Q: The target is a bacterial antibiotic biosynthesis monooxygenase, with this sequence: MDIYHVWCNLKPGVDDTEFADSAHAYLQHLCEEGSLANYRLTRRKLGLGHPNLPEWNILLEFEDMTQMDQAFSSVASRADPVESFHYAVNSKVQDVFFALYRDFPDAFRERGEERF

The starting minibinder is: SEEEELEELKAYLRRTLAQFKIMYTRLKAHLELVESGASNDADAKDIAFMRKFTGAWENGEIELAYNPDN

A model of the two together, with the target as the first chain:
């Protein structure tokens, strides 16, 4: 799996359940069109976390980079309905950063072959 | 208000474009490492993604879609 992490805070005054509804609608649509395998919408619990990490961590799980390309191409095209979903989520957040992670070890790695 | 909605849309477009620019910078640098043989962490699908995404940025496709001044 290839896992895209999004870290974000909500803008002041944004209702947390309204944000969650928008995020679920967006990510469920990506799953339904086959451009996302699975996702998790997560929020910091009990204040336990590095102070530099935003409150929300969204995990987008892709089967492979071909599937991720489908999702990102759809967003980059600005075509509806994906654009409307993407806007509804991204207009509610601030302090956004992201990272791409992979399952490790992967299926074609042998010990001592890693060069990252 | 309508004015607030327009400013929010412009801010959204600028943030999205800035995020794509960060992605471009990181993926372009890594693609160069892979193509030179300095890194072996990318399979054929990874390389195809990096090439397509960086090409779409370099040909102006992404900037055309997200620049609020275009």

A: Every structure and outcome here is a computed prediction, with no experimental confirmation.

Q: What does p.Ala65Asp do in the binder's third helix?

A: It is predicted to impair binding, so the starting design remains the current lead. Ala65 rests against target Arg78 and hydrogen-bonds to it through its backbone, whereas aspartate hardly meets it, despite their opposite charges. Neighbouring binder Tyr66 also loses its hold on target Val75 and Arg78, suggesting that the whole segment is unsettled.

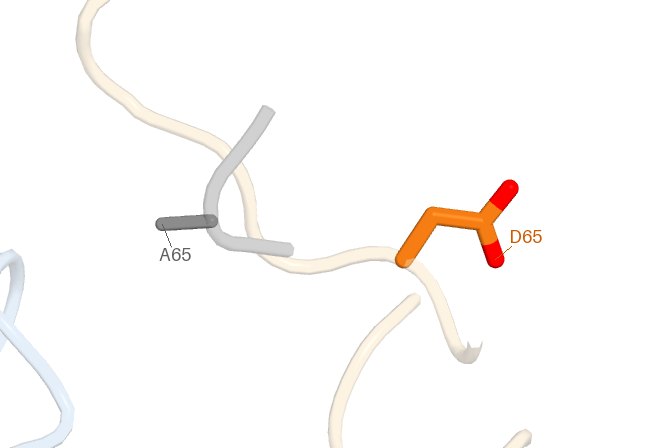
The p.Ala65Asp site, with the old binder overlaid on the new pose, shows the old side chain in gray and the new in orange, with no target residue (blue in other close-ups) near enough to draw. Only one of the repeated predictions is pictured each time, with dashes for its possible hydrogen bonds; a bond that most other predictions lack is treated as absent in the text.

Q: How about p.Lys45Tyr/p.Lys52Tyr in the second helix?

A: This design is expected to be a far weaker binder. Lys45 forms a salt bridge with target Asp64, while Lys52 pairs with target Asp69 and hydrogen-bonds to Ser73. With two tyrosines, the binder cannot be placed reliably. Lost charge pairing or added bulk could be responsible, at either position.

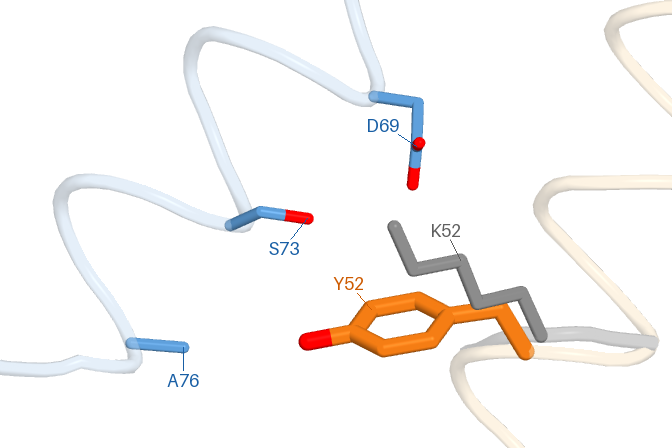
The p.Lys52Tyr substitution is overlaid on the earlier pose beside target Asp69, Ser73 and Ala76.

Q: And p.Ile22Leu/p.Asp41Trp, in the first helix and the following loop?

A: Predicted binding is about the same, and neither is kept. Leucine covers target Phe98 as isoleucine does. Asp41 touches target Phe116 and makes backbone hydrogen bonds to Arg102 and Arg109; tryptophan instead lies against Phe104, Asp106 and Arg109. Binder Asp43 gains a salt bridge to target Arg102 while loop bonds to target Arg115 disappear, so gains and losses may cancel.

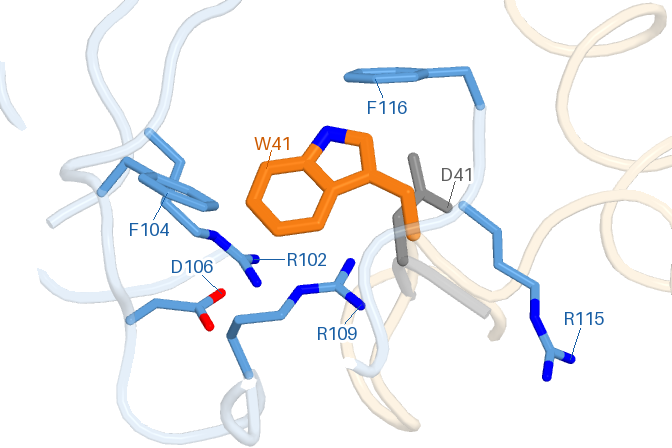
Target Arg102, Phe104, Asp106, Arg109, Arg115 and Phe116 surround p.Asp41Trp.

Q: What happens with p.Tyr12Phe in the first helix?

A: The predicted effect is negative. The ring still sits against target His86, Tyr87 and Asn90, but tyrosine's hydrogen bonds to Glu83 and His86 are gone, along with some from the binder's loop. The hydroxyl appears to supply polar anchoring that the ring alone cannot.

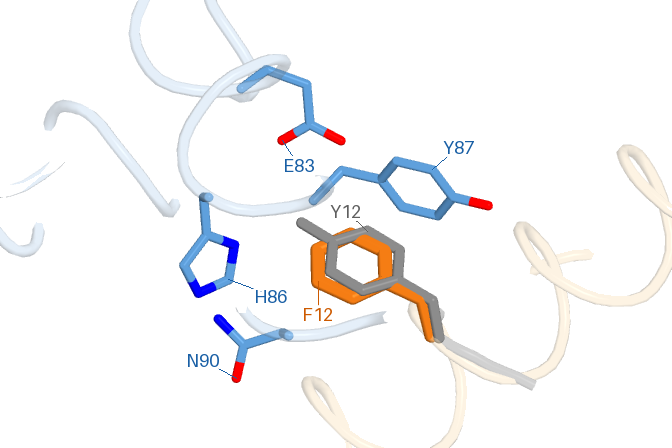
The p.Tyr12Phe site appears with target Glu83, His86, Tyr87 and Asn90.

Q: How does p.Asp46Met fare in the second helix?

A: It is expected to reduce affinity sharply. Asp46 lies near the similarly charged target Asp2, so a neutral residue might seem helpful, yet the methionine design has no dependable bound arrangement. The starting contacts do not explain this loss.

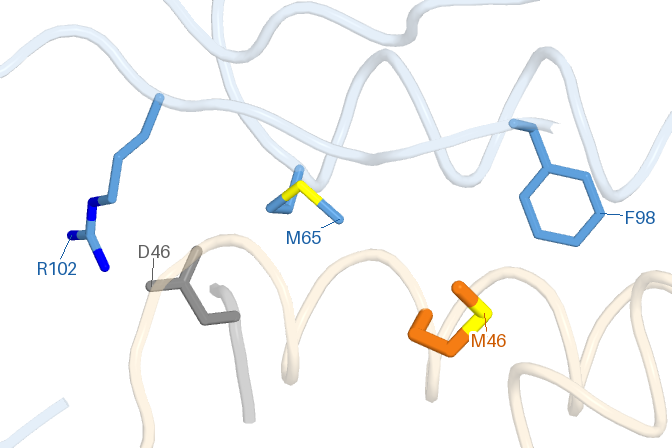
An overlay on the earlier pose shows p.Asp46Met with target Met65, Phe98 and Arg102.

Q: What about p.Asn40Thr/p.Lys45Ala, in the loop and second helix?

A: Little change in affinity is expected, and the current lead stands. Asn40's hydrogen bonds to the backbone of target Glu113 and Arg115 vanish, as does Lys45's salt bridge to target Asp64. Both replacements only graze the target. Those contacts seem dispensable, although a new one between binder Leu13 and target Arg78 may compensate.

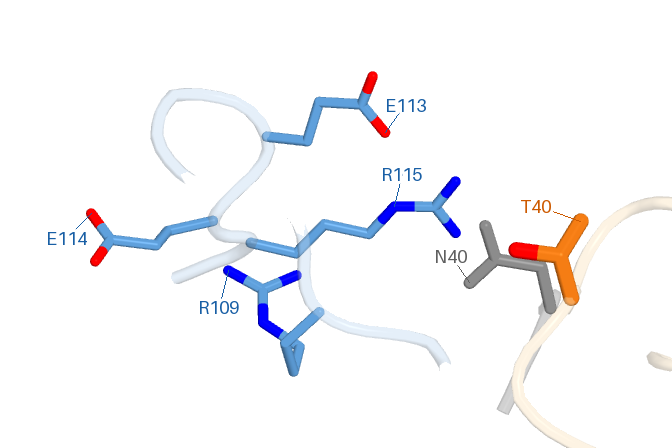
The p.Asn40Thr substitution is shown near target Arg109, Glu113, Glu114 and Arg115.

Q: What does p.Asp43Phe do in the loop?

A: It is predicted to impair binding severely. Asp43 nestles against target Phe108. Two aromatic rings could in principle pair there, but no trustworthy complex emerges, perhaps because the loop cannot accommodate the larger side chain.

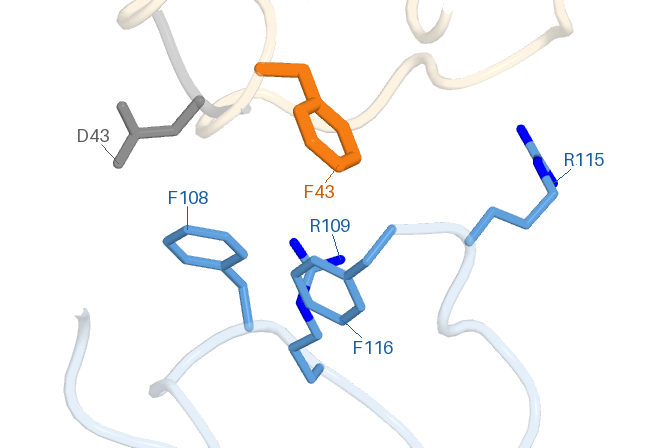
Overlaid on the earlier pose, p.Asp43Phe appears with target Phe108, Arg109, Arg115 and Phe116.

Q: And p.Asp43Leu at the same position?

A: Again, a much weaker binder is expected. Aspartate's contact with target Phe108 gives way to an uncertain placement of the whole binder. The trouble extends beyond aromatic rings, so aspartate's compact, polar character may matter.

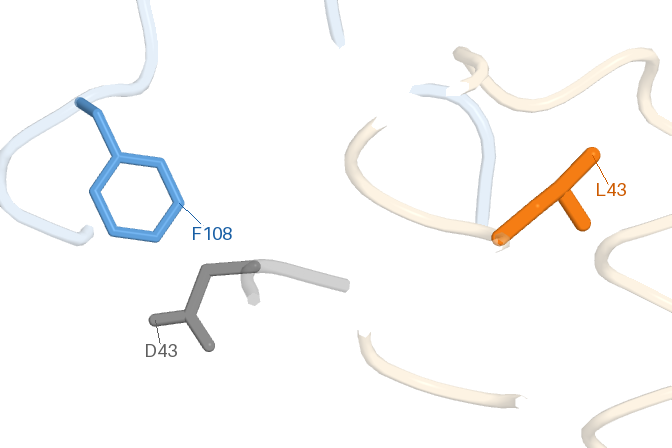
Target Phe108 is drawn beside p.Asp43Leu, overlaid on the earlier pose.

Q: How does the loop respond to p.Ala38Arg?

A: The substitution is expected to reduce affinity. Ala38 only brushes target Arg115, and arginine finds no lasting partner. Binder Ser39 and Asn40 also lose their hydrogen bonds to the Arg115 backbone, possibly because a long, positive side chain shifts the loop away from the target's arginine.

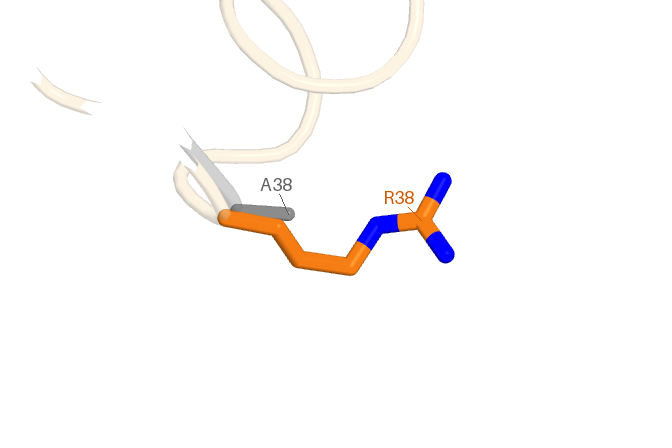
The p.Ala38Arg site is shown with no target residue near enough to draw.

Q: What comes of p.Tyr66Trp in the third helix?

A: This design is expected to be a far stronger binder and becomes the current lead. Tyrosine contacts target Arg78 and hydrogen-bonds to the Val75 backbone. Tryptophan spreads across Val75, Ala76 and Arg78 and bonds to the Ala76 backbone, while binder Leu13 also meets Arg78. The broader indole ring probably covers this patch better while still offering a hydrogen bond donor.

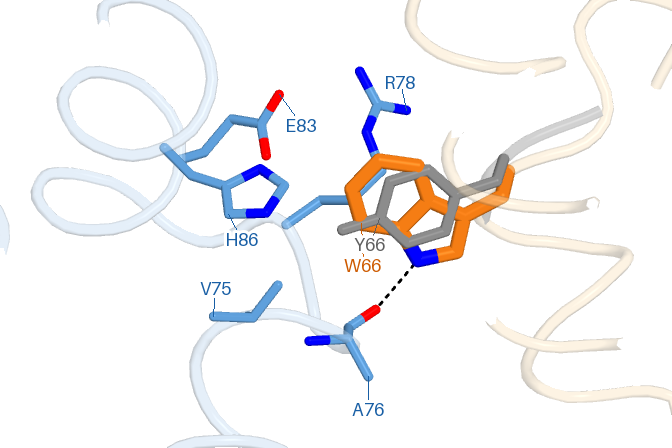
The p.Tyr66Trp site is drawn with target Val75, Ala76, Arg78, Glu83 and His86.

Q: With Trp66 in place, what does p.Asp43Glu do?

A: The predicted effect is strongly negative. Aspartate sits against target Phe108, but glutamate leaves the binding geometry unresolved. It keeps the charge and adds just one methylene group, which suggests that side-chain length matters here.

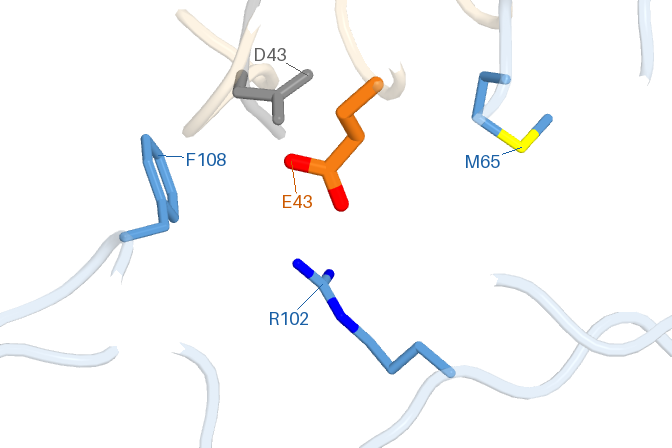
The earlier pose carries an overlay of p.Asp43Glu near target Met65, Arg102 and Phe108.

Q: What about p.Asn40Lys/p.Ala65Glu, in the loop and third helix?

A: Binding is predicted to be essentially unchanged, so neither carries forward. Lys40 gives up asparagine's bonds to target Glu113 and Arg115 and only skims Phe108. Glu65 keeps the backbone hydrogen bond to target Arg78 and leans against that residue. Negative charge alone is therefore unlikely to explain the earlier Asp65 result.

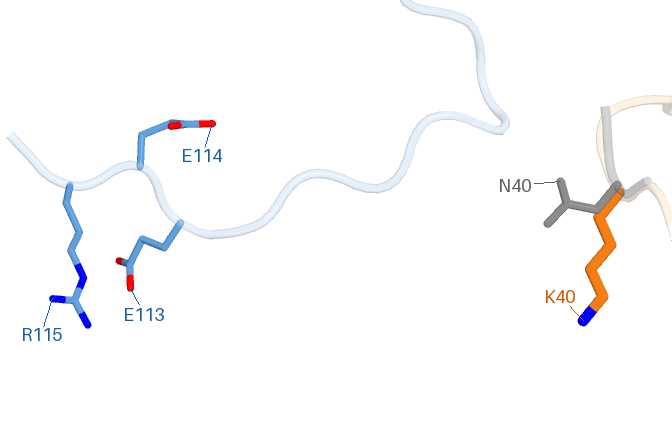
Target Glu113, Glu114 and Arg115 are shown around p.Asn40Lys.

Q: And p.Arg15Gln/p.Ala65Asn, in the first and third helices?

A: The pair is predicted to improve binding, and both join Trp66 in the current lead. Binder Arg15 sits near the positive target Lys11; glutamine removes that likely repulsion and hydrogen-bonds to the backbone of target Asn90. Asn65 keeps the backbone bond to target Arg78, rests against it and adds a bond to the Ala76 backbone. Either substitution, or both, could account for the gain.

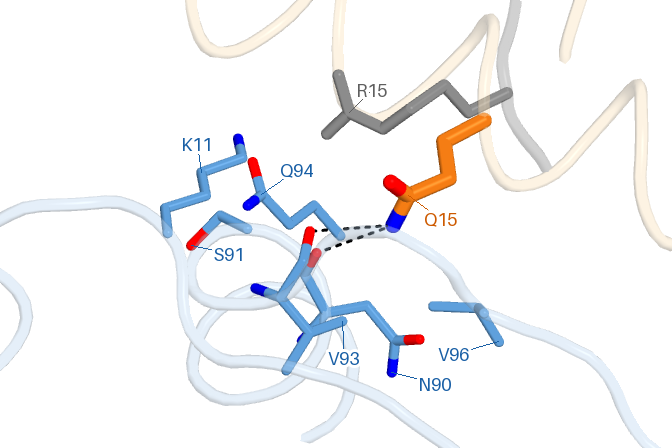
The p.Arg15Gln site appears with target Lys11, Asn90, Ser91, Val93, Gln94 and Val96.

Q: How does p.Asp43His fare in the loop?

A: It is expected to reduce affinity greatly. Where aspartate meets target Phe108, histidine yields no credible docking arrangement. Since phenylalanine, leucine and glutamate behave likewise, the position seems to need aspartate's particular size and chemistry, perhaps to shape the loop.

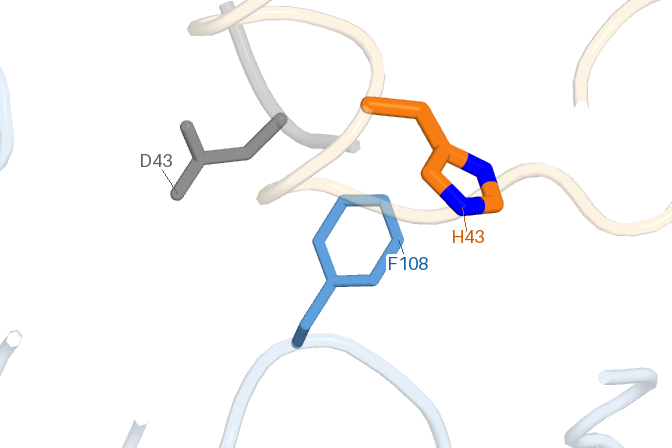
The p.Asp43His substitution is superimposed on the earlier pose beside target Phe108.

Q: What happens with p.Glu8Asp/p.Trp66Tyr, in the first and third helices?

A: A weaker binder than the current lead is expected. Position 8 has only marginal contact with target Tyr87 either way. Tyr66 still touches target Ala76 and Arg78, but its hydrogen bond moves back to Val75 and it loses tryptophan's packing there. Binder Phe20 picks up a Val75 contact. The result fits the earlier preference for tryptophan, though Asp8 may contribute.

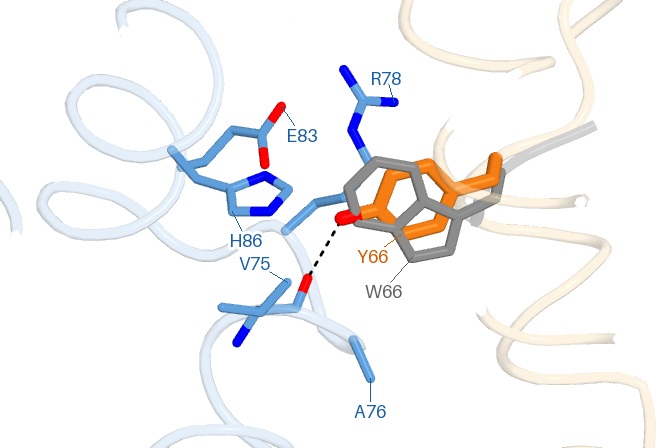
Target Val75, Ala76, Arg78, Glu83 and His86 frame p.Trp66Tyr.

Q: What does p.Phe49Ser do in the second helix?

A: It is predicted to impair binding drastically. Phe49 fits against target Met65, Met68 and Asp69, and with serine the binder's position becomes uncertain. Flexible, nonpolar methionines suit an aromatic ring, and a small polar residue probably leaves them uncovered.

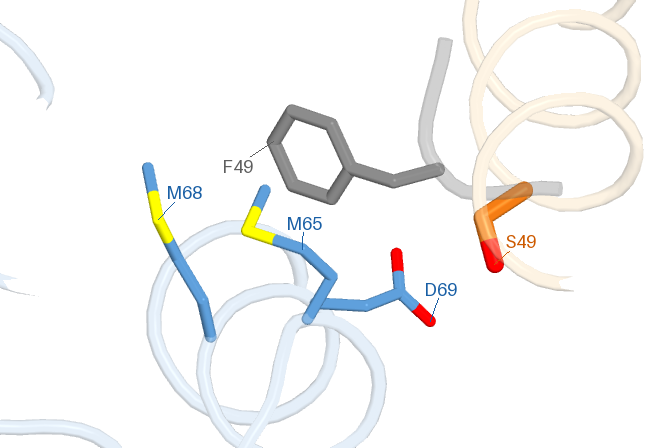
An overlay on the earlier pose places p.Phe49Ser beside target Met65, Met68 and Asp69.

Q: How about p.Leu9Lys in the first helix?

A: It is expected to enhance affinity and is added to the current lead. Lysine preserves leucine's contact with target Tyr87 and adds a salt bridge to Glu83, as suits a hydrocarbon stem with a charged tip. This apparently outweighs its closeness to the positive target Arg78. Binder Asp46 also gains a salt bridge to target Arg102, which may help.

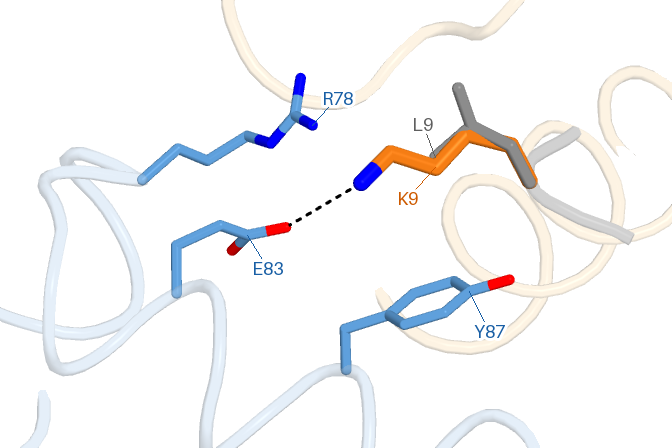
The p.Leu9Lys site is shown with target Arg78, Glu83 and Tyr87.

Q: And p.Asp46Gln in the second helix?

A: The predicted effect is negative and large, so Asp46 stays. Glutamine escapes the like charge of target Asp2 but forfeits the Arg102 salt bridge and scarcely reaches Met65 and Phe108. A new bond from binder Gln15 to the target Val93 backbone does not make up for it. Together with the methionine result, this suggests the carboxylate matters, although that salt bridge is not seen in the starting design.

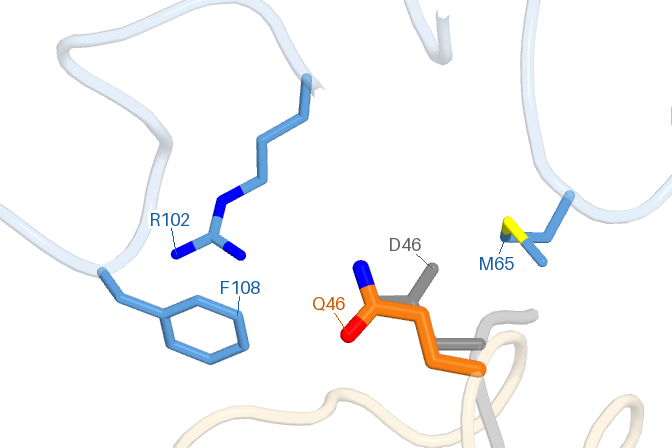
Target Met65, Arg102 and Phe108 are drawn around p.Asp46Gln.

Q: Which design ranks highest overall?

A: The one carrying p.Leu9Lys/p.Arg15Gln/p.Ala65Asn/p.Tyr66Trp, which is expected to be a far stronger binder than the start. Its sequence is: SEEEELEEKKAYLRQTLAQFKIMYTRLKAHLELVESGASNDADAKDIAFMRKFTGAWENGEIELNWNPDN

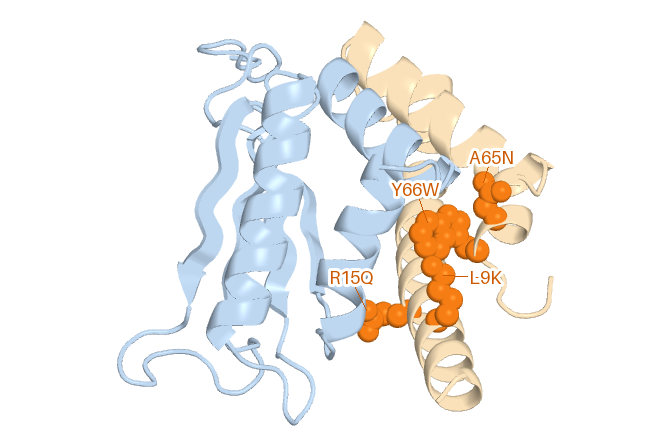
The whole final complex shows the target in pale blue and the binder in pale orange, with side chains that differ from the start as orange spheres.

Q: What does this target want from a binder?

A: The predictions favor aromatic anchors on all three binder helices: Tyr12, with its hydroxyl, at target Glu83 and His86; Phe49 against target Met65 and Met68; and Trp66 across target Val75, Ala76 and Arg78.

Around these, they favor binder Lys9 opposite target Glu83, binder Asp46 near target Arg102, and the neutral amides Gln15 and Asn65, taken together, bonding to the target's backbone. Binder Lys52 pairs with target Asp69 and seems worth keeping, though its effect is never isolated.

They argue against replacing binder Asp43, even with glutamate, or making Asp46 neutral. Also disfavored in the binder are serine at 49, phenylalanine at 12, arginine at 38, aspartate at 65 and paired tyrosines at 45 and 52. Positions 22, 40, 41 and 45 tolerate some paired substitutions, with no predicted gain in affinity.